User: The site on toxin YhaV from Roseobacteraceae poses a chemical problem: charged, polar and hydrophobic side chains lie close together across its helices and loops. How can a binder cover the greasy parts without stranding polar groups away from water? I have a 78-residue minibinder to start from.

Target sequence: MTHPAINEQILKLIEATLKAKARGTIDTDPNAKLLSGLSQLMFTDVPGNPAAKKYRQGKTLGSGRKHWFRAKFGRNRFRLFYRYSSTHKTIIYAWVNDSNTLSTYSSKKDAYAVFKGMLDDGNPSDDWDDLMNTCALSGVDSTSEITRRIEQALTDQE

Starting binder sequence: NLIDLKELAKKLRDMSAKELLAIFEYIFKNRKFFKENYEKKELRAFVNNLSYYVRKKIPKKDKKGFRKKFKELMKFLA

Backbone model:
């Protein structure tokens, strides 16, 4: 499942990747590389072991938030923040620290401070039911549709 | 008939800060009516979606005041 925050970021990456494909520059485009790395994390690496030690952030998001994880990508410049519940067998992807264009460099420390601030504001909600229902209502296409669009954008097949 | 929150949620992404705030203020002013006439889960989910887009698009100086109203509304809808 995906929160509106990351849905907007994925759509921007898809748009930028399609522009690079139209120019014939997809193989060297930084947005296409970010989309590929993000896709690998979301659909392969994280689902393979969502609670893995390398994804645990400890207390950097504040106390009582160990159910929030982050996966590093893009040569350690970016963090994919997600929530995992083993009880519900569900992963909810929320946000990536490149909030403007995903091609803009940002500090690793700023990423944790920004996402902690978002949680403190209640966006995304730290309540499981609210978070789940928000993601379900968001009006963005299903996870399988998003996956298909990412694959289409990244392949020259093409 | 009641507003279709599912269909309205699909439109939030493309709305201006002014439009988003107008929707929020309308729900806030009429929160008793909304609480009484909508499923709790759907209404809370809609307010969460709306709040995300409002917070994203309003000036930084206005975010603290909005956050207070958002939290007050969510408490009322508990």
């Amino acid at each position: 499942m995906t929160h509106p925050a990351i849905n907007e970021q994925i759509l921007k990456l898809i748009e930028a990747t399609l522009k690079a494909k139209a120019r014939g520059t997809i193989d060297t485009d930084p947005n296409a590389k970010l989309l590929s790395g993000l896709s690998q994390l979301m659909f392969t690496d994280v689902p393979g072991n969502p609670a893995a030690k390398k994804y645990r952030q400890g207390k950097t998001l504040g106390s009582g938030r160990k159910h929030w994880f982050r996966a590093k990508f893009g040569r350690n410049r970016f963090r994919l923040f997600y929530r995992y519940s083993s009880t519900h067998k569900t992963i909810i992807y929320a946000w990536v620290n490149d909030s403007n264009t995903l091609s803009t460099y940002s500090s690793k420390k700023d990423a944790y401070a920004v996402f902690k601030g978002m949680l403190d504001d209640g966006n995304p909600s730290d309540d499981w039911d609210d978070l789940m229902n928000t993601c379900a209502l968001s009006g963005v296409d299903s996870t399988s549709e998003i996956t298909r669009r990412i694959e289409q954008a990244l392949t020259d097949q093409e | 008939n009641l507003i279709d929150l599912k269909e309205l949620a699909k439109k939030l992404r493309d709305m201006s800060a002014k439009e988003l705030l107008a929707i929020f203020e309308y729900i806030f002013k009429n929160r008793k009516f909304f609480k009484e006439n909508y499923e709790k889960k759907e209404l809370r989910a809609f307010v969460n979606n709306l709040s995300y887009y409002v917070r994203k698009k309003i000036p930084k100086k206005d975010k603290k005041g909005f956050r207070k109203k958002f939290k007050e509304l969510m408490k009322f809808l508990a």

Reply: All structures and binding effects discussed here are computed predictions rather than measurements. At the start, the binder's helix 3 supplies most of the interface. Helix 1 reaches target Glu8 and Leu137, while helix 4 meets the region around target Asp121. Every mutation is in the binder, and I identify target residues as such.

User: What happens with p.Lys10Ala and p.Ser51Pro together?

Reply: This mutant comes out behind the starting design in the prediction. Lys10 in helix 1 originally rests against target Gly139, and Ser51 in helix 3 hydrogen-bonds to target Asn123. The mutant cannot be placed reliably, so its contacts are unknown. Proline may disrupt helix 3, but the effects of the two mutations cannot be separated.

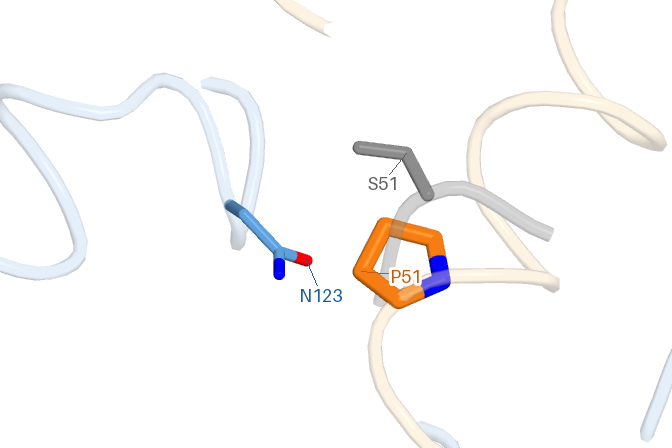
The p.Ser51Pro mutation beside target Asn123, with the old side chain in gray, the new one in orange and the target residue in blue. These views use one predicted model apiece and draw its polar contacts as dashes; some don't hold up in repeat predictions, and the text doesn't count them.

User: What about p.Tyr53His?

Reply: It is predicted to be deleterious. Tyr53 in helix 3 lies against target Glu8 and hydrogen-bonds to it. With histidine, no dependable binding arrangement emerges. Its shorter side chain may fail to reach as far as the tyrosine hydroxyl.

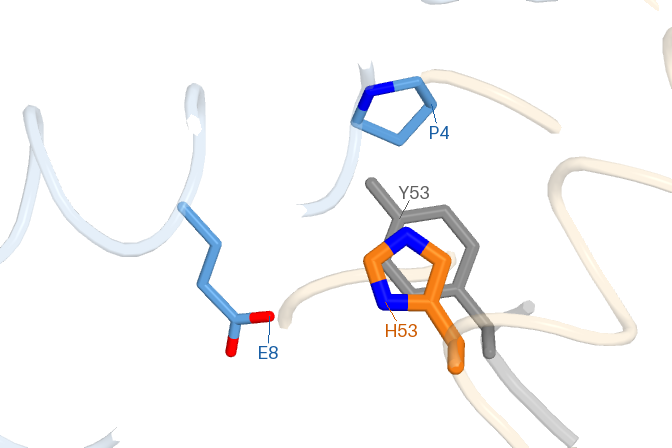
The p.Tyr53His mutation with target Pro4 and Glu8.

User: How does p.Ala45Leu fare?

Reply: The mutant is less likely to bind, by the model. Ala45 in helix 3 nestles against target Asn133 and Leu137, whereas the leucine version has no trustworthy placement. Leucine offers more hydrophobic surface, but there may be room here for little more than a methyl group.

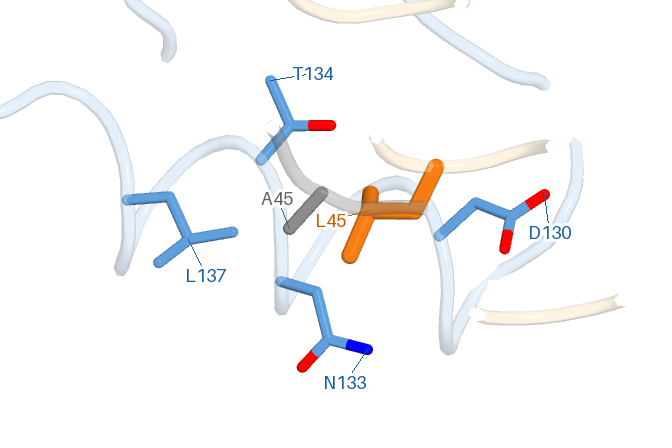
The p.Ala45Leu mutation among target Asp130, Asn133, Thr134 and Leu137.

User: And p.Arg55Lys?

Reply: That gives a predicted gain and becomes the best design so far. Arg55 in helix 3 presses against target Asp121 and forms a salt bridge with it. Lysine keeps the bridge without the packing, and binder Asn48 gains a hydrogen bond to target Thr134. Perhaps the slimmer cation lets the helix settle better while still pairing with the acid.

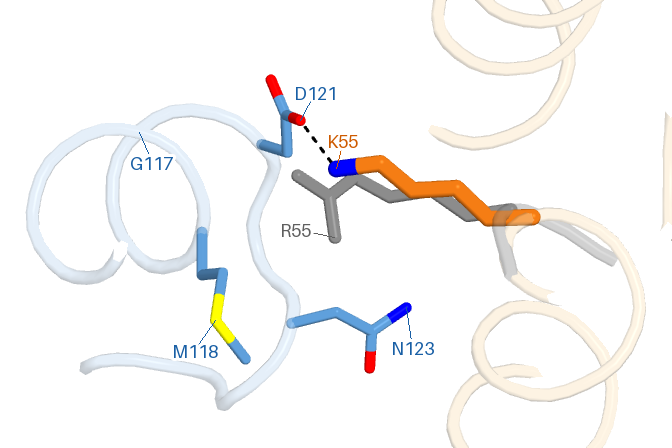
The p.Arg55Lys mutation near target Met118, Asp121 and Asn123.

User: With Lys55 carried forward, what does p.Tyr53Lys do?

Reply: It brings a predicted loss. Tyr53 offers target Glu8 both a hydrogen bond and a ring to rest against, and the model cannot position the lysine mutant with confidence. Although lysine could in principle pair with glutamate, this result and the histidine one suggest that tyrosine's shape and reach matter here.

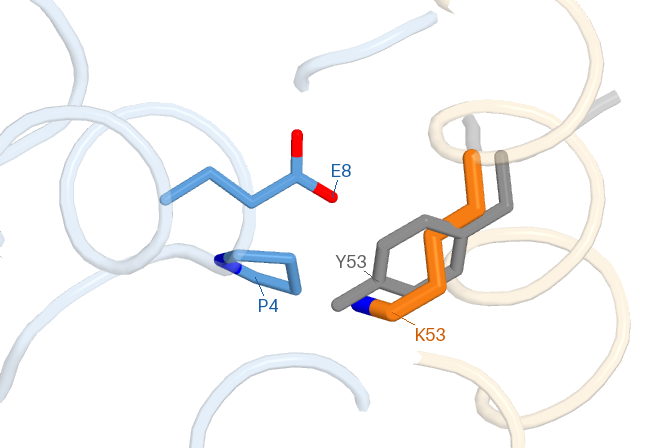
The p.Tyr53Lys mutation with target Pro4 and Glu8.

User: What is the effect of p.Asn48Tyr?

Reply: The mutant comes out far ahead in the prediction and is now the best design so far. Asn48 in helix 3 contacts only target Thr134. Tyrosine gives up the hydrogen bond there but spreads across target Asn123, Ser125, Asp130 and Thr134. It hydrogen-bonds to target Ser125 and Asp130 and makes a backbone hydrogen bond with target Asn123.

Elsewhere, binder Asn49 gains contact with target Ser138 and binder Phe70 with target Asn123, while binder Lys10 leaves target Gly139. The likely advantage is a ring that spans the gap between a target loop and helix, tipped by a hydroxyl that satisfies their polar groups.

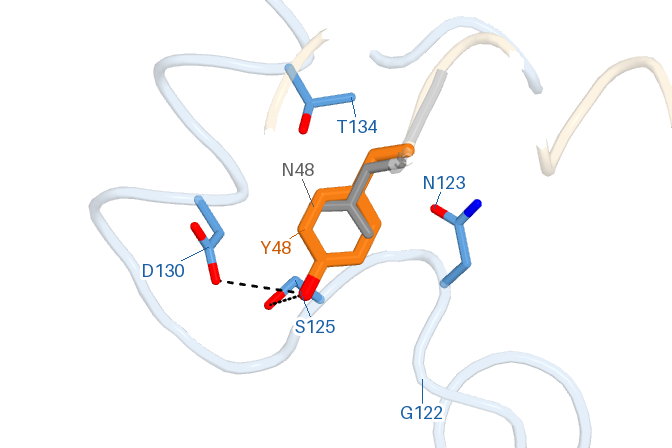
The p.Asn48Tyr mutation among target Asn123, Ser125, Asp130 and Thr134.

User: Keeping Tyr48, what about p.Glu42Lys with p.Arg44His?

Reply: Together they cause a large predicted loss. In helix 3, Glu42 only grazes target Leu137, while Arg44 forms a salt bridge with target Asp130. The mutant's placement is uncertain. Histidine is shorter than arginine and mostly uncharged, so losing that bridge is plausible, though the charge reversal at position 42 could also contribute.

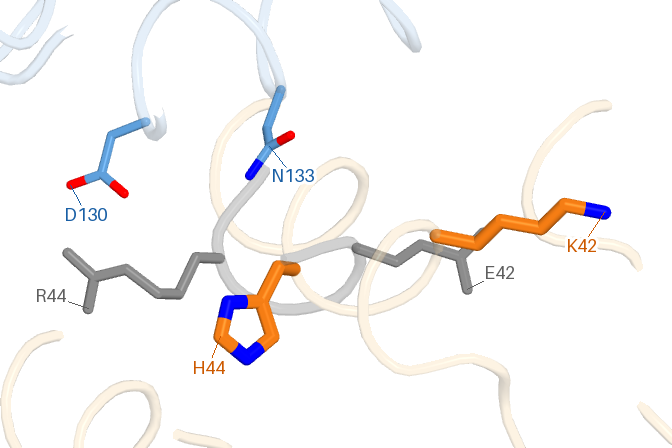
The p.Glu42Lys and p.Arg44His mutations with target Asp130 and Asn133.

User: How do p.Arg13Lys and p.Tyr52Gly do as a pair?

Reply: By the model, this mutant is much less likely to bind. Arg13 in helix 1 lies against target Glu8 and pairs with its charge, and Tyr52 in helix 3 covers target Pro4 and Ala5. No reliable complex is available for the mutant. Glycine removes the ring and may loosen the helix, while lysine changes the charge's reach. Either could matter.

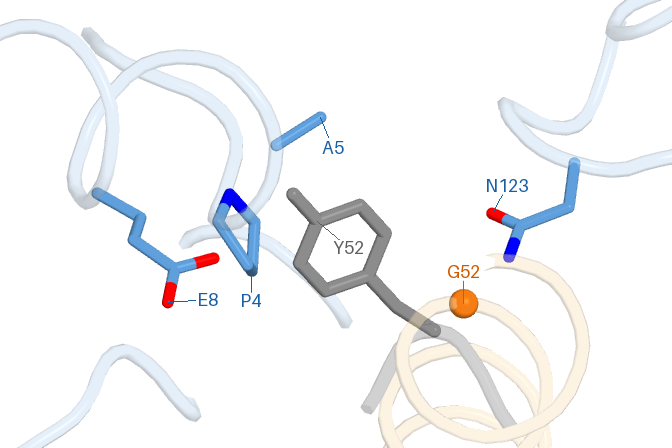
The p.Tyr52Gly mutation with target Pro4, Ala5, Glu8 and Asn123.

User: And p.Arg13Phe with p.Asn49Glu?

Reply: The pair is predicted to be strongly deleterious. Phe13 loses the salt bridge to target Glu8 and finds no lasting partner. In helix 3, Asn49 hydrogen-bonds to the backbone of target Thr134 and touches target Ser138. Glu49 instead hydrogen-bonds to that serine and leans on target Pro4.

Binder Tyr52 also loses target Pro4, and binder Tyr53 loses its hold on target Glu8. Charged glutamate cannot donate a hydrogen bond as asparagine does, which may explain its shift, but neither mutation can be blamed alone.

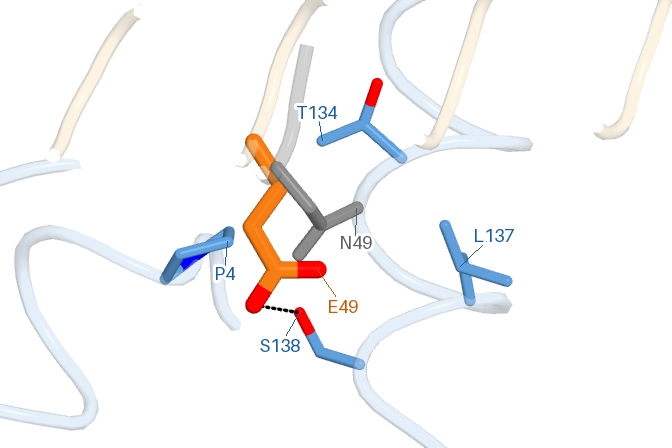
The p.Asn49Glu mutation with target Pro4, Thr134, Leu137 and Ser138.

User: What does p.Lys71Tyr do?

Reply: It comes out behind in the prediction. Lys71 in helix 4 hydrogen-bonds to the backbone of target Asp120 and rests on target Asp121. Tyrosine keeps these contacts and adds hydrogen bonds to the backbone of target Asp121 and Gly122. However, binder Tyr48 and Phe70 lose their packing against target Asn123, and Tyr48 loses its hydrogen bond to target Ser125. The local additions seem to cost a better fit nearby.

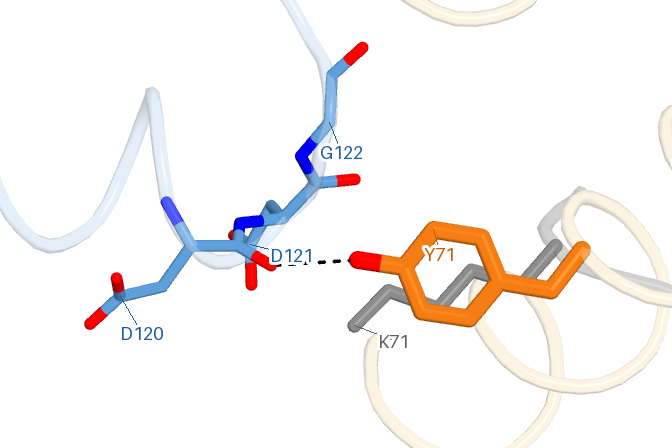
The p.Lys71Tyr mutation beside target Asp120, Asp121 and Gly122.

User: How about p.Lys6Arg?

Reply: It is predicted to be neutral and is not kept. Either side chain in helix 1 lies against target Leu137, presumably through its hydrocarbon stem. Binder Ser51 picks up a hydrogen bond to target Asn123, with no evident benefit.

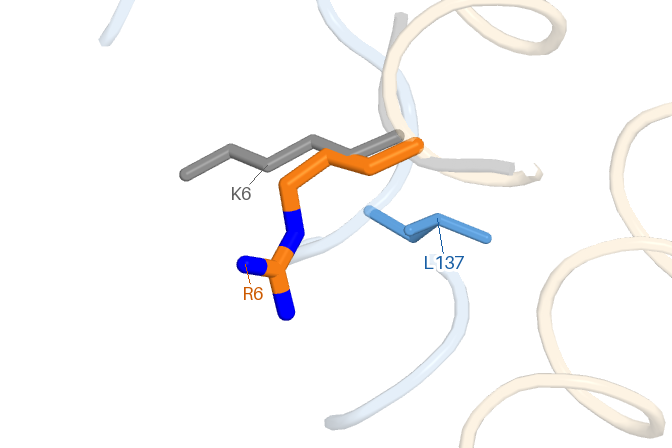
The p.Lys6Arg mutation beside target Leu137.

User: What does p.Tyr53His do now that Tyr48 and Lys55 are present?

Reply: Again there is a predicted loss. Where tyrosine touches and hydrogen-bonds to target Glu8, histidine makes no persistent contact with the target. Binder Lys10 regains target Gly139, apparently without compensating. This supports the inference that histidine is too short.

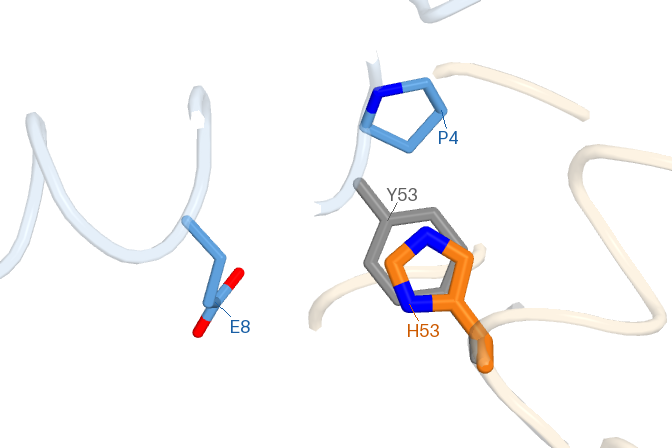
The p.Tyr53His mutation near target Pro4 and Glu8.

User: And p.Ala45Gly?

Reply: The prediction puts this mutant far behind. Alanine sits snugly against target Asn133 and Leu137, whereas glycine only brushes them and target Thr134. Binder Phe46 loses target Leu137, and binder Tyr48 loses its packing and backbone hydrogen bond with target Asn123. New contacts from binder Lys41 to target Asn133 and from binder Lys55 to the backbone of target Asp121 do not appear to make up for this.

Taken with the leucine result, this suggests that alanine's methyl fills a small space. It may also steady the helix better than glycine.

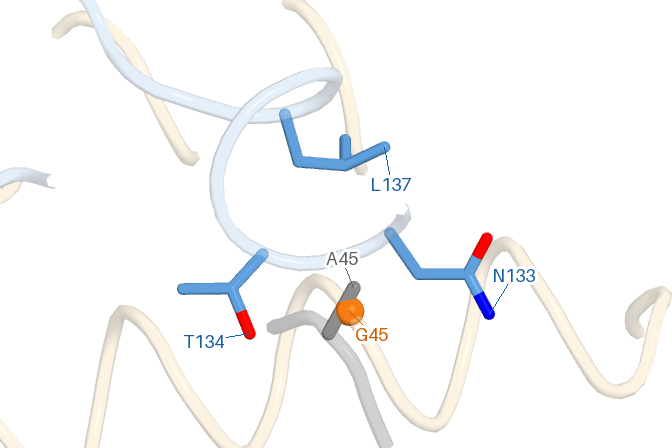
The p.Ala45Gly mutation with target Asn133, Thr134 and Leu137.

User: What happens with p.Ala9Val and p.Tyr52Phe?

Reply: The combination is predicted to be beneficial, making it the best design so far. Valine in helix 1 keeps alanine's contact with target Leu137. Phe52 still covers target Pro4 and Ala5 and now also meets target Glu8. Binder Arg13 gains contact with target Leu11 and binder Lys41 with target Asn133, while binder Asn49 leaves target Ser138. A closer hydrophobic fit is a reasonable explanation, but the credit belongs to the pair.

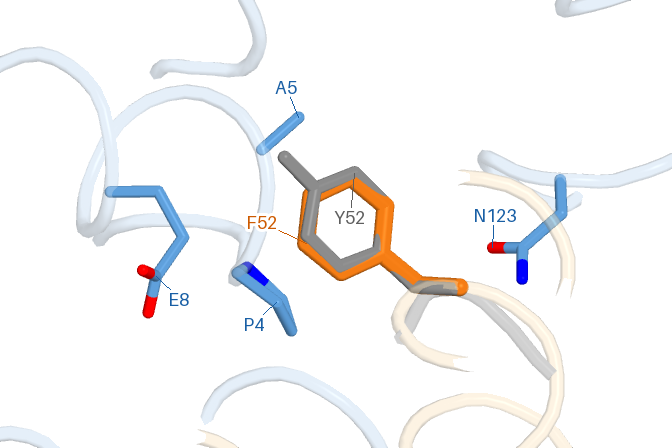
The p.Tyr52Phe mutation with target Pro4, Ala5, Glu8 and Asn123.

User: With Val9 and Phe52 retained, what about p.Ala45Phe plus p.Lys56Gln?

Reply: The predicted loss is large. Beforehand, Ala45 fits against target Asn133 and Leu137, and Lys56 in helix 3 forms a salt bridge with target Glu8, though it lies near the like charge of target Lys12. The model finds no convincing placement afterward. Phenylalanine may crowd the interface, as leucine may, and glutamine would remove the attraction along with the repulsion. Their shares are unresolved.

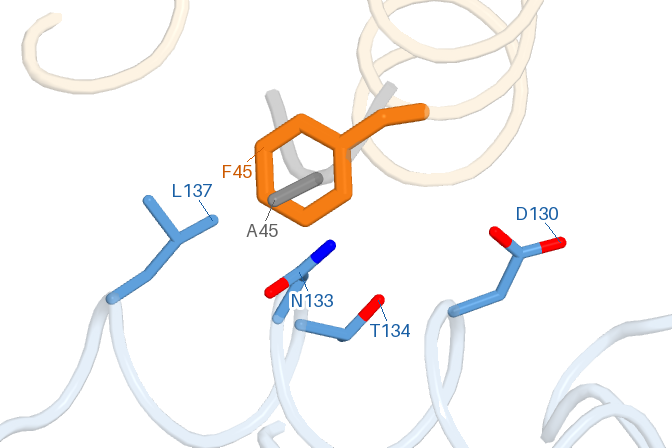
The p.Ala45Phe mutation among target Asp130, Asn133, Thr134 and Leu137.

User: How does p.Lys6Arg fare alongside p.Glu42Leu?

Reply: The mutant comes out level in the prediction, so neither mutation is carried forward. Leu42 settles against target Leu137, which glutamate only skims, but Arg6 makes much less contact with that residue than lysine does. Binder Phe46 also loses target Leu137, and binder Arg13 loses target Leu11. The changes appear to cancel.

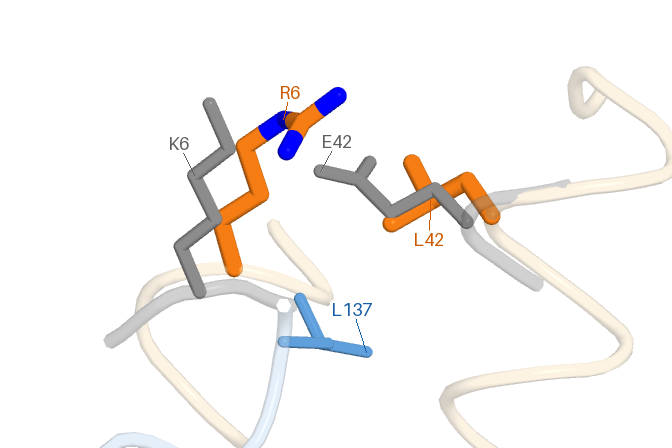
The p.Lys6Arg and p.Glu42Leu mutations around target Leu137.

User: What about p.Tyr48Trp?

Reply: Binding becomes much less likely, by the model. Tryptophan still lies against target Ser125, Asp130 and Thr134, hydrogen-bonds to that aspartate, and adds contact with target Gly122. It loses tyrosine's contacts with target Asn123 and the hydrogen bond to target Ser125. Binder Lys71 also lets go of target Asp120 and Asp121. The bulkier ring probably cannot reproduce tyrosine's geometry and may displace helix 4.

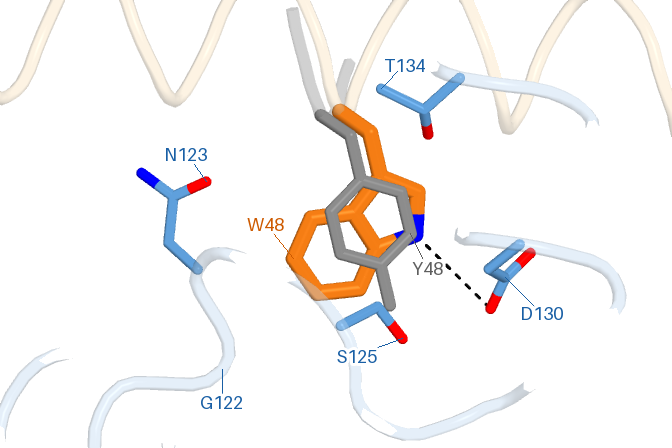
The p.Tyr48Trp mutation among target Gly122, Asn123, Ser125, Asp130 and Thr134.

User: And p.Glu42Leu by itself?

Reply: Predicted binding is essentially unchanged, and Glu42 stays. Leucine turns a glancing contact with target Leu137 into a full one, but binder Lys6 and Phe46 lose theirs. These side chains may be competing for the same small hydrophobic surface.

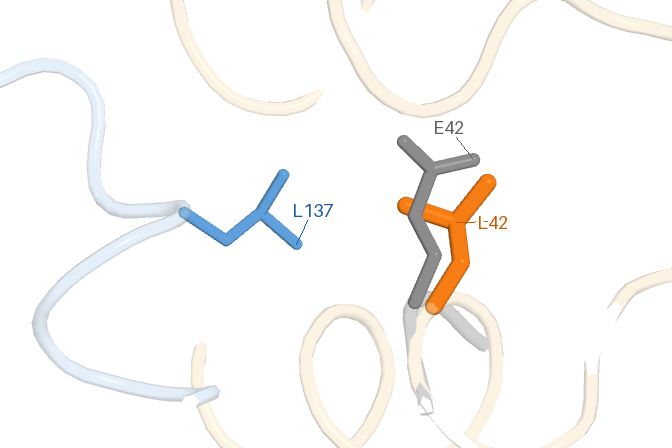
The p.Glu42Leu mutation beside target Leu137.

User: What do p.Tyr48Phe and p.Phe52His do together?

Reply: They produce a predicted loss. Phe48 keeps tyrosine's packing and the backbone hydrogen bond with target Asn123, but without the hydroxyl it loses the hydrogen bonds to target Ser125 and Asp130. His52 stays on target Pro4 and Ala5 but leaves target Glu8, and binder Phe46 loses target Leu137. The missing hydroxyl and the smaller, more polar ring at position 52 could each contribute.

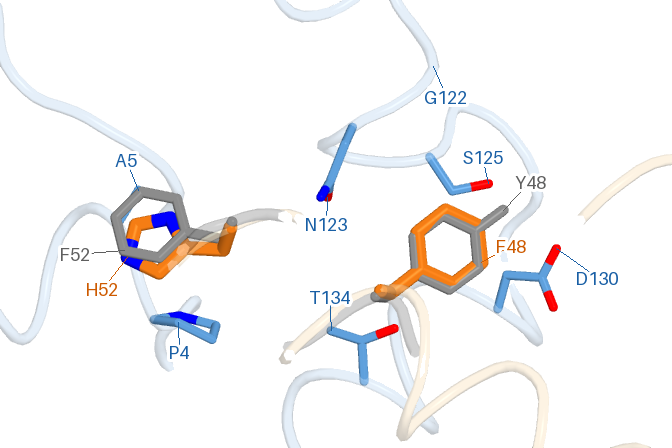
The p.Tyr48Phe and p.Phe52His mutations with target Pro4, Ala5, Asn123, Ser125, Asp130 and Thr134.

User: Which design is best overall?

Reply: The one carrying p.Ala9Val, p.Asn48Tyr, p.Tyr52Phe and p.Arg55Lys. It comes out far ahead of the start in the prediction, with a confidently modelled interface, though whether it really binds is unknown.

Final binder sequence: NLIDLKELVKKLRDMSAKELLAIFEYIFKNRKFFKENYEKKELRAFVYNLSFYVKKKIPKKDKKGFRKKFKELMKFLA

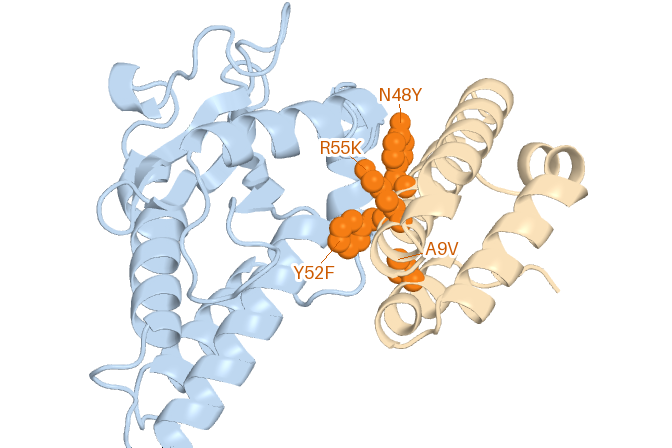
The whole final complex, with the target in pale blue, the binder in pale orange and the side chains that differ from the start as orange spheres.

User: So what does this target want from a binder?

Reply: The predictions favor a helix 3 with closely fitted side chains. Tyrosine at position 48 is the clearest preference, with its ring spanning target Asn123 and Thr134 and its hydroxyl reaching target Ser125 and Asp130. They also favor alanine at 45 against target Asn133 and Leu137, and tyrosine at 53 against target Glu8. Phenylalanine at 52, over target Pro4 and Ala5, is favored jointly with valine at 9, against target Leu137.

Around these, the favored design meets acids with positive charges: binder Arg13 and Lys56 for target Glu8, binder Arg44 for target Asp130, and binder Lys55 and Arg67 for target Asp121. Among these, only the preference for lysine over arginine at 55 is isolated by a single mutation. Binder Asn49 and Lys71 add hydrogen bonds to the target's backbone.

The predictions argue against glycine or bulk at 45, tryptophan at 48, histidine or lysine at 53, and tyrosine at 71. Paired mutations also cast doubt on proline at 51, glycine at 52 and the removal of salt bridges. Overall, they favor new contacts that leave the main existing ones intact, especially those of binder Tyr48.